The starting design is a 79-residue minibinder directed at histone H1 from Agaricomycetidae. Its structures, and the effect of each change, come from comparing computed models, and none has been measured.

Target sequence: MTAPKKNSATTSKAKTTSGKSHAASHPSWIDMIKECIASHPDDARTGVSRPAIKKFVESKYKIDVNASTNSQLNRAITSGSEKKIFVLPKGPSGKVKLAPKVSHDAAKEVSR

Starting binder sequence: SNNELDPYDRDIIPNIRIYMGQMRDAYEEGDKKELRDIVEEGFKNLDEFRRMMKPGNRRLERLLRRFEDRLEYYKRYLQ

Two binder helices face the target. On the first, N15, I18, Y19 and Q22 lie against the target's R50, N70, S71, N74 and S93, while E29 pairs with its K90. On the second, E41 pairs with the target's K54, and N45, E48 and F49 gather around its A67. The binder's D11, in a loop, forms a salt bridge with the target's R75. Each step modifies the best design so far, called the incumbent.

## Step 1: positions 18 and 19

The first helix receives I to K at position 18 and Y to L at position 19. I18 packs against the target's R50, N74 and S93, and Y19 hydrogen-bonds to its N70. With these changes, the binder is predicted to hold the target far less firmly, and no reliable pose emerges. Lysine would bring positive charge beside the target's arginine, and leucine lacks the tyrosine hydroxyl, so either could be responsible.

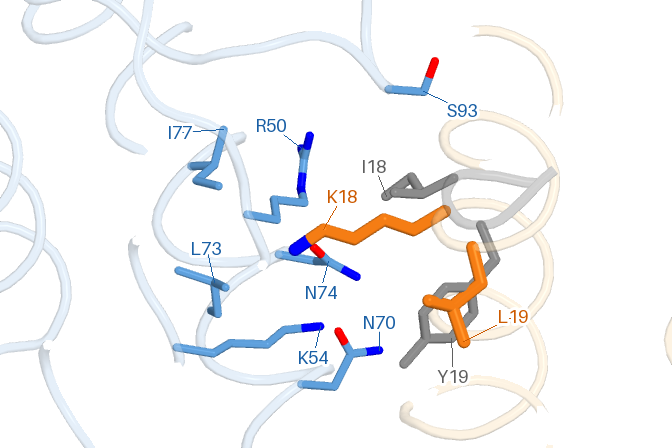
I18K and Y19L laid onto the earlier pose near the target's R50, N70 and N74, with old side chains gray, new ones orange and target residues blue. The close-ups each come from a single predicted structure, whose polar contacts are dashed; only those that persist from model to model count as bonds in the text.

## Step 2: positions 11 and 48

Next come D to T at position 11, which bridges to the target's R75, and E to I at position 48, which hydrogen-bonds to the backbone of its A67. The predicted consequence is that binding worsens greatly, leaving the binder's placement uncertain. Threonine cannot form a salt bridge, nor isoleucine a side-chain hydrogen bond, which may explain the loss.

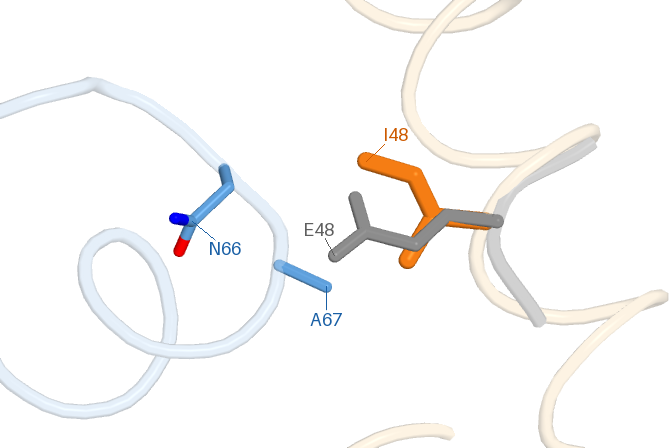
E48I laid onto the earlier pose beside the target's N66 and A67.

## Step 3: positions 8 and 34

This step pairs Y to L at position 8, a loop site without stable target contact, with E to K at position 34, where the second helix grazes the target's S49, P51 and K95. Predicted binding strength seems far lower than for the incumbent, and the model settles on no convincing arrangement. Repulsion between the new lysine and the target's K95 is plausible, although the loop change may contribute.

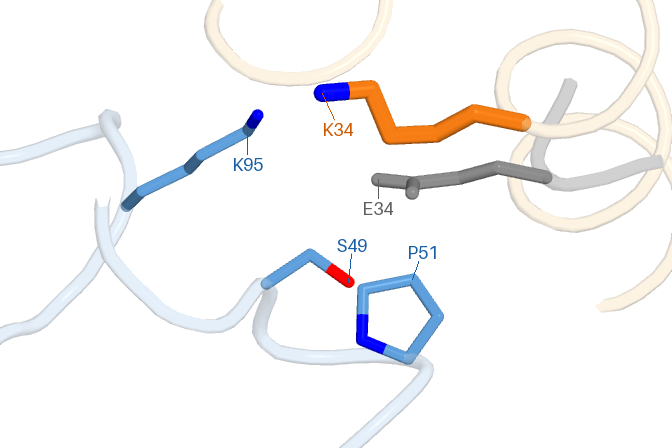
E34K near the target's S49, P51 and K95.

## Step 4: positions 15 and 18

Here the changes are N to E at position 15, which hydrogen-bonds to the target's S71 and N74, and I to L at position 18, which rests against its R50, N74 and S93. The modelled binder holds the target much less firmly. E15 bonds to the target's N70 instead, L18 loses its R50, and the binder's D11 bridge disappears, despite new packing by its E34 and I38. Glutamate may be too long, or leucine the wrong shape.

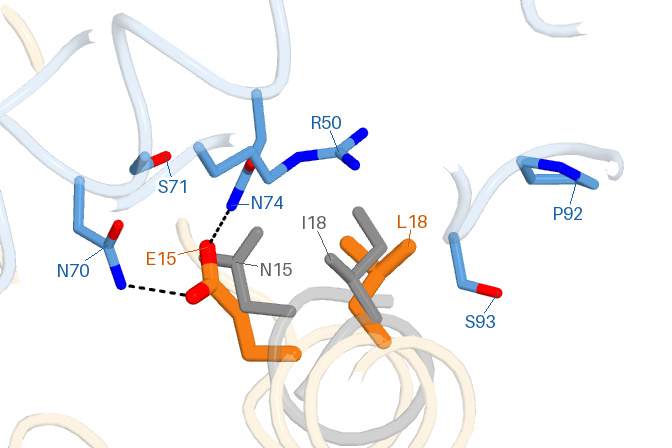
N15E and I18L among the target's R50, N70, S71, N74 and S93.

## Step 5: positions 5 and 15

L to D at position 5, in a loop with no lasting target contact, accompanies N to D at position 15, the partner of the target's S71 and N74. In the prediction, binding improves, and both changes enter the incumbent. D15 keeps the hydrogen bonds and adds packing against the target's S71, while D5 remains uninvolved. Aspartate probably suits this site because it preserves asparagine's reach while adding negative charge against a basic protein, though neither change is tested alone.

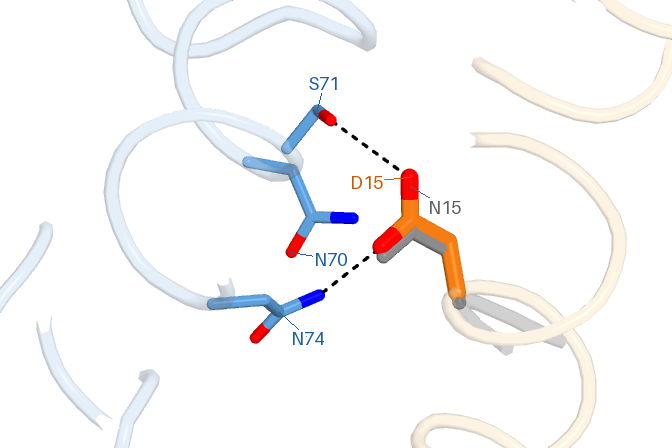
N15D beside the target's N70, S71 and N74.

## Step 6: positions 34 and 37

The second helix receives E to R at position 34, at the fringe of the target's S49, P51 and K95, and D to N at position 37, which packs on its P51 and pairs with its K55. Computed binding strength appears far below the incumbent's, with no dependable pose. Both changes remove negative charge facing target lysines, and arginine probably adds repulsion.

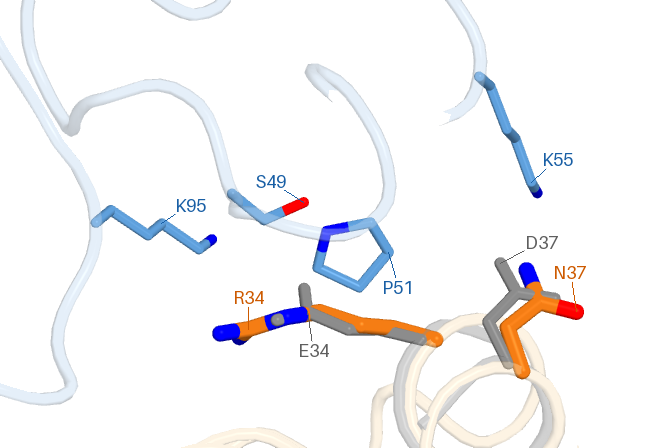
E34R and D37N laid onto the earlier pose near the target's P51, K55 and K95.

## Step 7: positions 22 and 25

The changes are Q to E at position 22, which lies against the target's R50 and S93, and D to N at position 25, which brushes its S93 and G94. With this pair, the binder is expected to hold the target more firmly, and both are carried forward. E22 retains the packing, N25 remains peripheral, and the binder's I18 exchanges packing on the target's S93 for a backbone hydrogen bond. Net charge is unaltered, so the benefit may come from moving an acid nearer the target's R50, although no salt bridge to it appears.

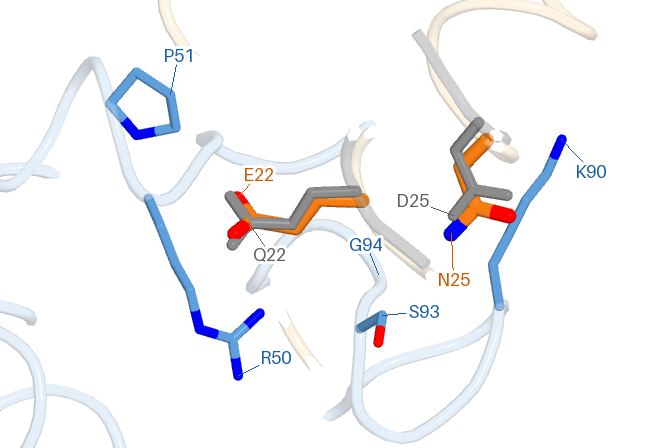
Q22E and D25N near the target's R50, K90, S93 and G94.

## Step 8: positions 5 and 10

Two loop changes follow: D to Q at position 5, which has no steady partner, and R to S at position 10, which only skims the target's S71 and R75. Predicted binding holds at about the same level, and the incumbent stays. Neither new residue engages the target consistently, and the binder's K44 loses a hydrogen bond to the backbone of the target's V65. This tolerance suggests that the acid at position 15 matters more than the one at position 5.

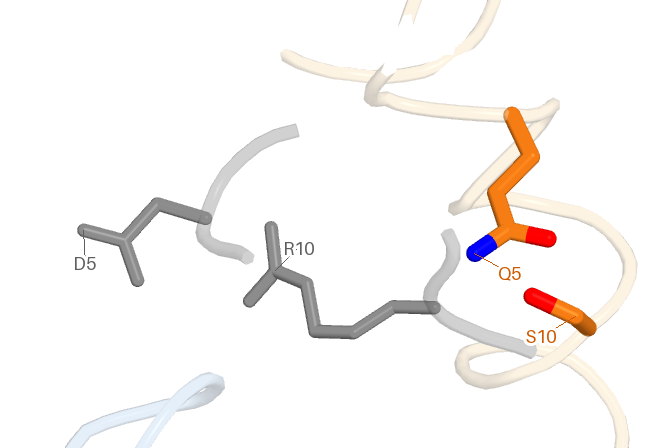
D5Q and R10S, with the old binder laid onto the new pose and no target residue close enough to draw.

## Step 9: positions 17 and 25

R to K at position 17 is combined with N to D at position 25. Both old residues lightly touch the target's S93, and N25 also approaches its K90 and G94. Modelled binding strength seems level with the incumbent, which is retained. K17 makes no stable contact and D25 stays marginal, while contacts shift around the binder's I18, E22 and E34. Since restoring D25 costs nothing evident, E22 is the likelier source of the gain in step 7.

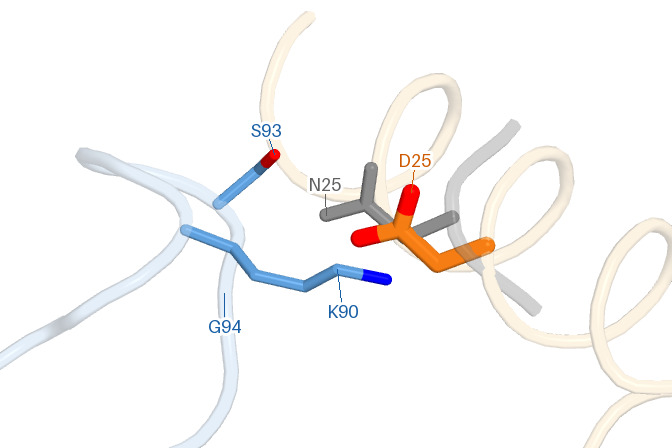
N25D beside the target's K90, S93 and G94.

## Step 10: positions 15 and 25

This variant carries D to N at position 15, which bonds to the target's S71 and N74, and N to H at position 25, at the edge of its S93 loop. The binder is predicted to hold the target far less firmly. N15 keeps the hydrogen bonds but loses the packing on the target's S71. H25 presses against the target's S93, which loses its contacts with the binder's I18 and E22. Lost charge and crowding by histidine are both credible causes.

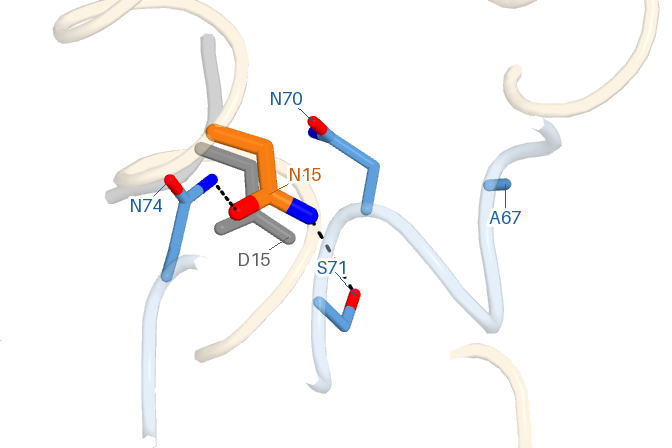
D15N beside the target's N70, S71 and N74.

## Step 11: positions 18 and 45

I to W at position 18, which packs against the target's R50 and N74, comes with N to L at position 45, which rests on its A67. In the model, binding worsens sharply. Yet W18 reaches additionally to the target's I77 and P92, L45 reaches its N66, and the binder's E22 gains a salt bridge with its R50. The binder's Y19, however, loses hold of the target's N70. The larger ring may displace the first helix, so that added contact comes with a poorer fit.

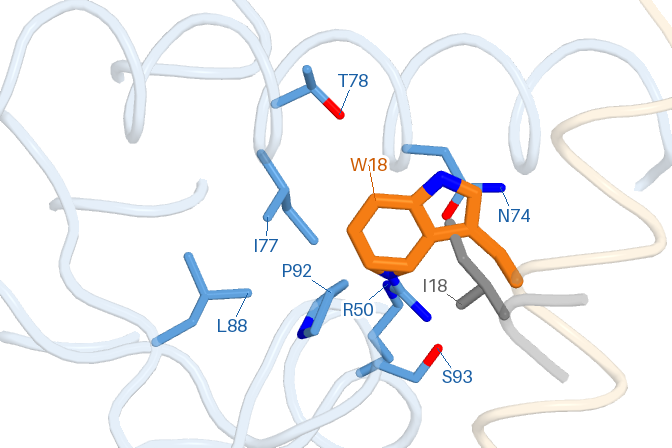
I18W among the target's R50, N74, I77, P92 and S93.

## Step 12: positions 29 and 34

The changes are E to Q at position 29 and E to K at position 34, whose glutamates now form salt bridges with the target's K90 and K95, respectively. Expected binding strength falls far below the incumbent's, and no trustworthy pose is found. Neutralizing one acid and reversing the other probably removes the attraction to this lysine-bearing loop.

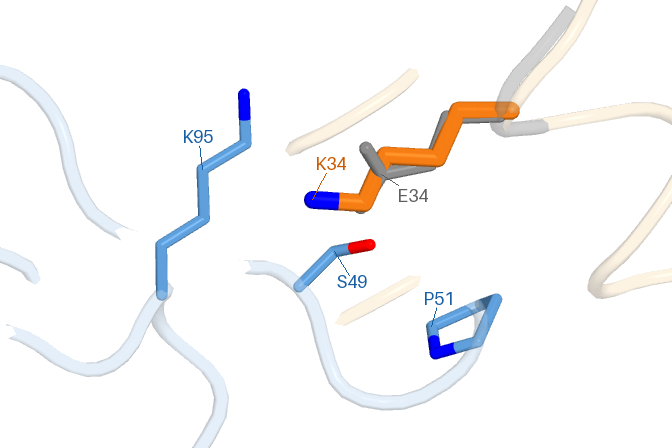
E34K laid onto the earlier pose near the target's S49, P51 and K95.

## Step 13: positions 15 and 34

D to E at position 15, the partner of the target's S71 and N74, joins E to H at position 34, the partner of its K95. The modelled binder holds the target much less firmly. E15 merely packs on the target's N70, and H34 touches its S49, P51 and K95 without a salt bridge. As in step 4, glutamate misses the original hydrogen bonds, suggesting that charge cannot compensate for excess length, though histidine may share the blame.

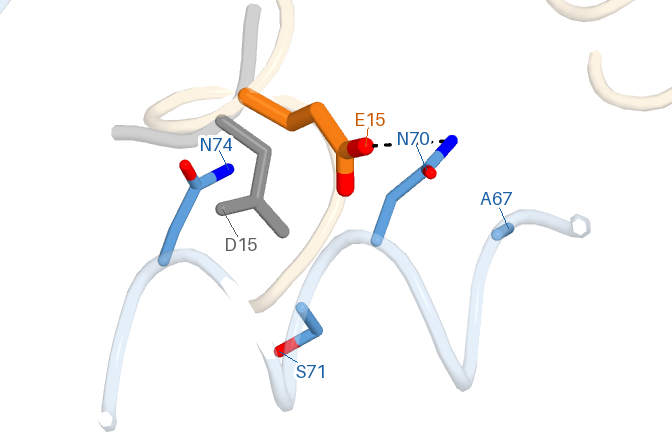
D15E near the target's N70, S71 and N74.

## Step 14: positions 15 and 22

This step makes D to L at position 15, hydrogen-bonded to the target's S71 and N74, and E to K at position 22, packed against its R50 and S93. Predicted binding deteriorates greatly, and the pose becomes uncertain. Leucine cannot supply those hydrogen bonds, and lysine would face an arginine, so both changes are chemically suspect.

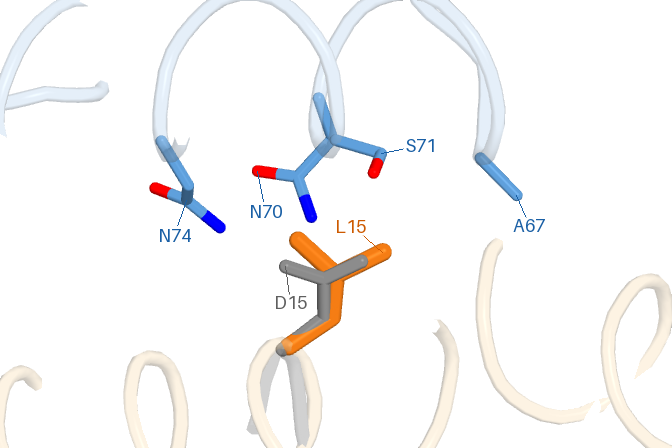
D15L laid onto the earlier pose beside the target's N70, S71 and N74.

## Step 15: positions 22 and 41

E to K at position 22, beside the target's R50 and S93, is now paired with E to D at position 41, which packs and forms a salt bridge with its K54. Computed binding strength seems far lower than the incumbent's, without a credible placement. Repulsion at position 22 is again plausible, and the shorter aspartate may also struggle to reach the target's lysine.

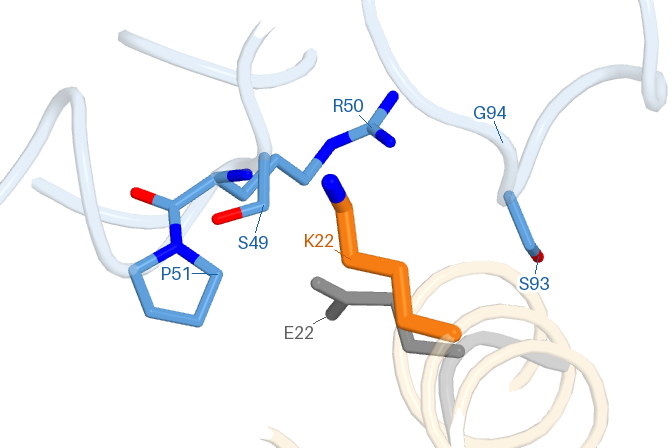
E22K laid onto the earlier pose near the target's R50, P51 and S93.

## Step 16: positions 22 and 49

The changes are E to F at position 22, against the target's R50 and S93, and F to V at position 49, against its A67. With them, the binder is predicted to hold the target far less firmly, and its position is unresolved. Phenylalanine puts uncharged bulk into a polar site, while valine may leave a gap at the interface or between the binder's helices.

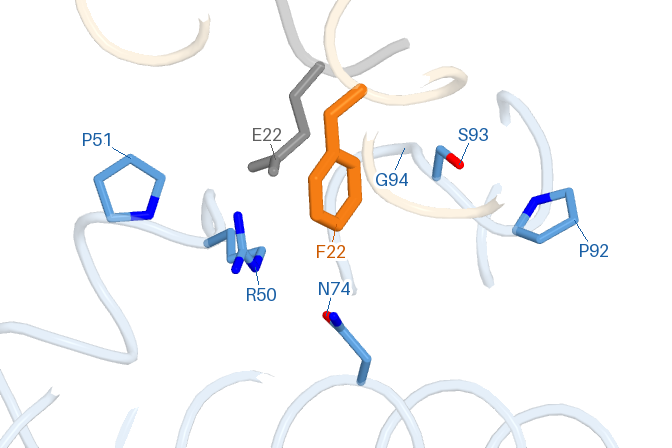
E22F near the target's R50, P51 and S93.

## The resulting design

The best design is that of step 7, carrying L to D at position 5, N to D at position 15, Q to E at position 22 and D to N at position 25. Its interface is modelled with confidence, and its predicted binding is far better than the starting design's.

Final binder sequence: SNNEDDPYDRDIIPDIRIYMGEMRNAYEEGDKKELRDIVEEGFKNLDEFRRMMKPGNRRLERLLRRFEDRLEYYKRYLQ

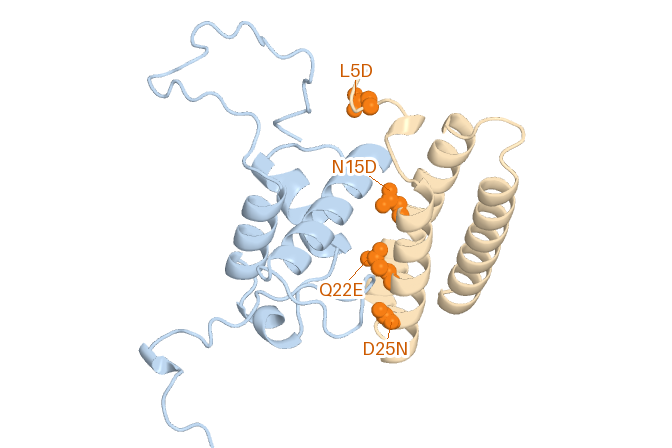
The final complex, with the target pale blue, the binder pale orange and side chains that differ from the start as orange spheres.

Because every step alters two residues, the preferences at individual positions remain inferences. On the first helix, the predictions favor a short acid at position 15 for the target's S71 and N74, isoleucine at 18 against its R50 and N74, tyrosine at 19 for its N70, and glutamate at 22 near its R50. They also favor keeping the binder's E29, E34, D37 and E41 opposite the target's K90, K95, K55 and K54, respectively, and its N45, E48 and F49 around the target's A67. Binder positions 5, 10 and 17 appear more tolerant, and position 25 accepts asparagine or aspartate.

The predictions argue against positive charge at binder positions 18, 22 and 34, a longer or hydrophobic residue at 15, and aromatic bulk at 18, 22 or 25. Overall, they favor well-placed acids facing this basic surface, with side chains sized to preserve the existing hydrogen bonds.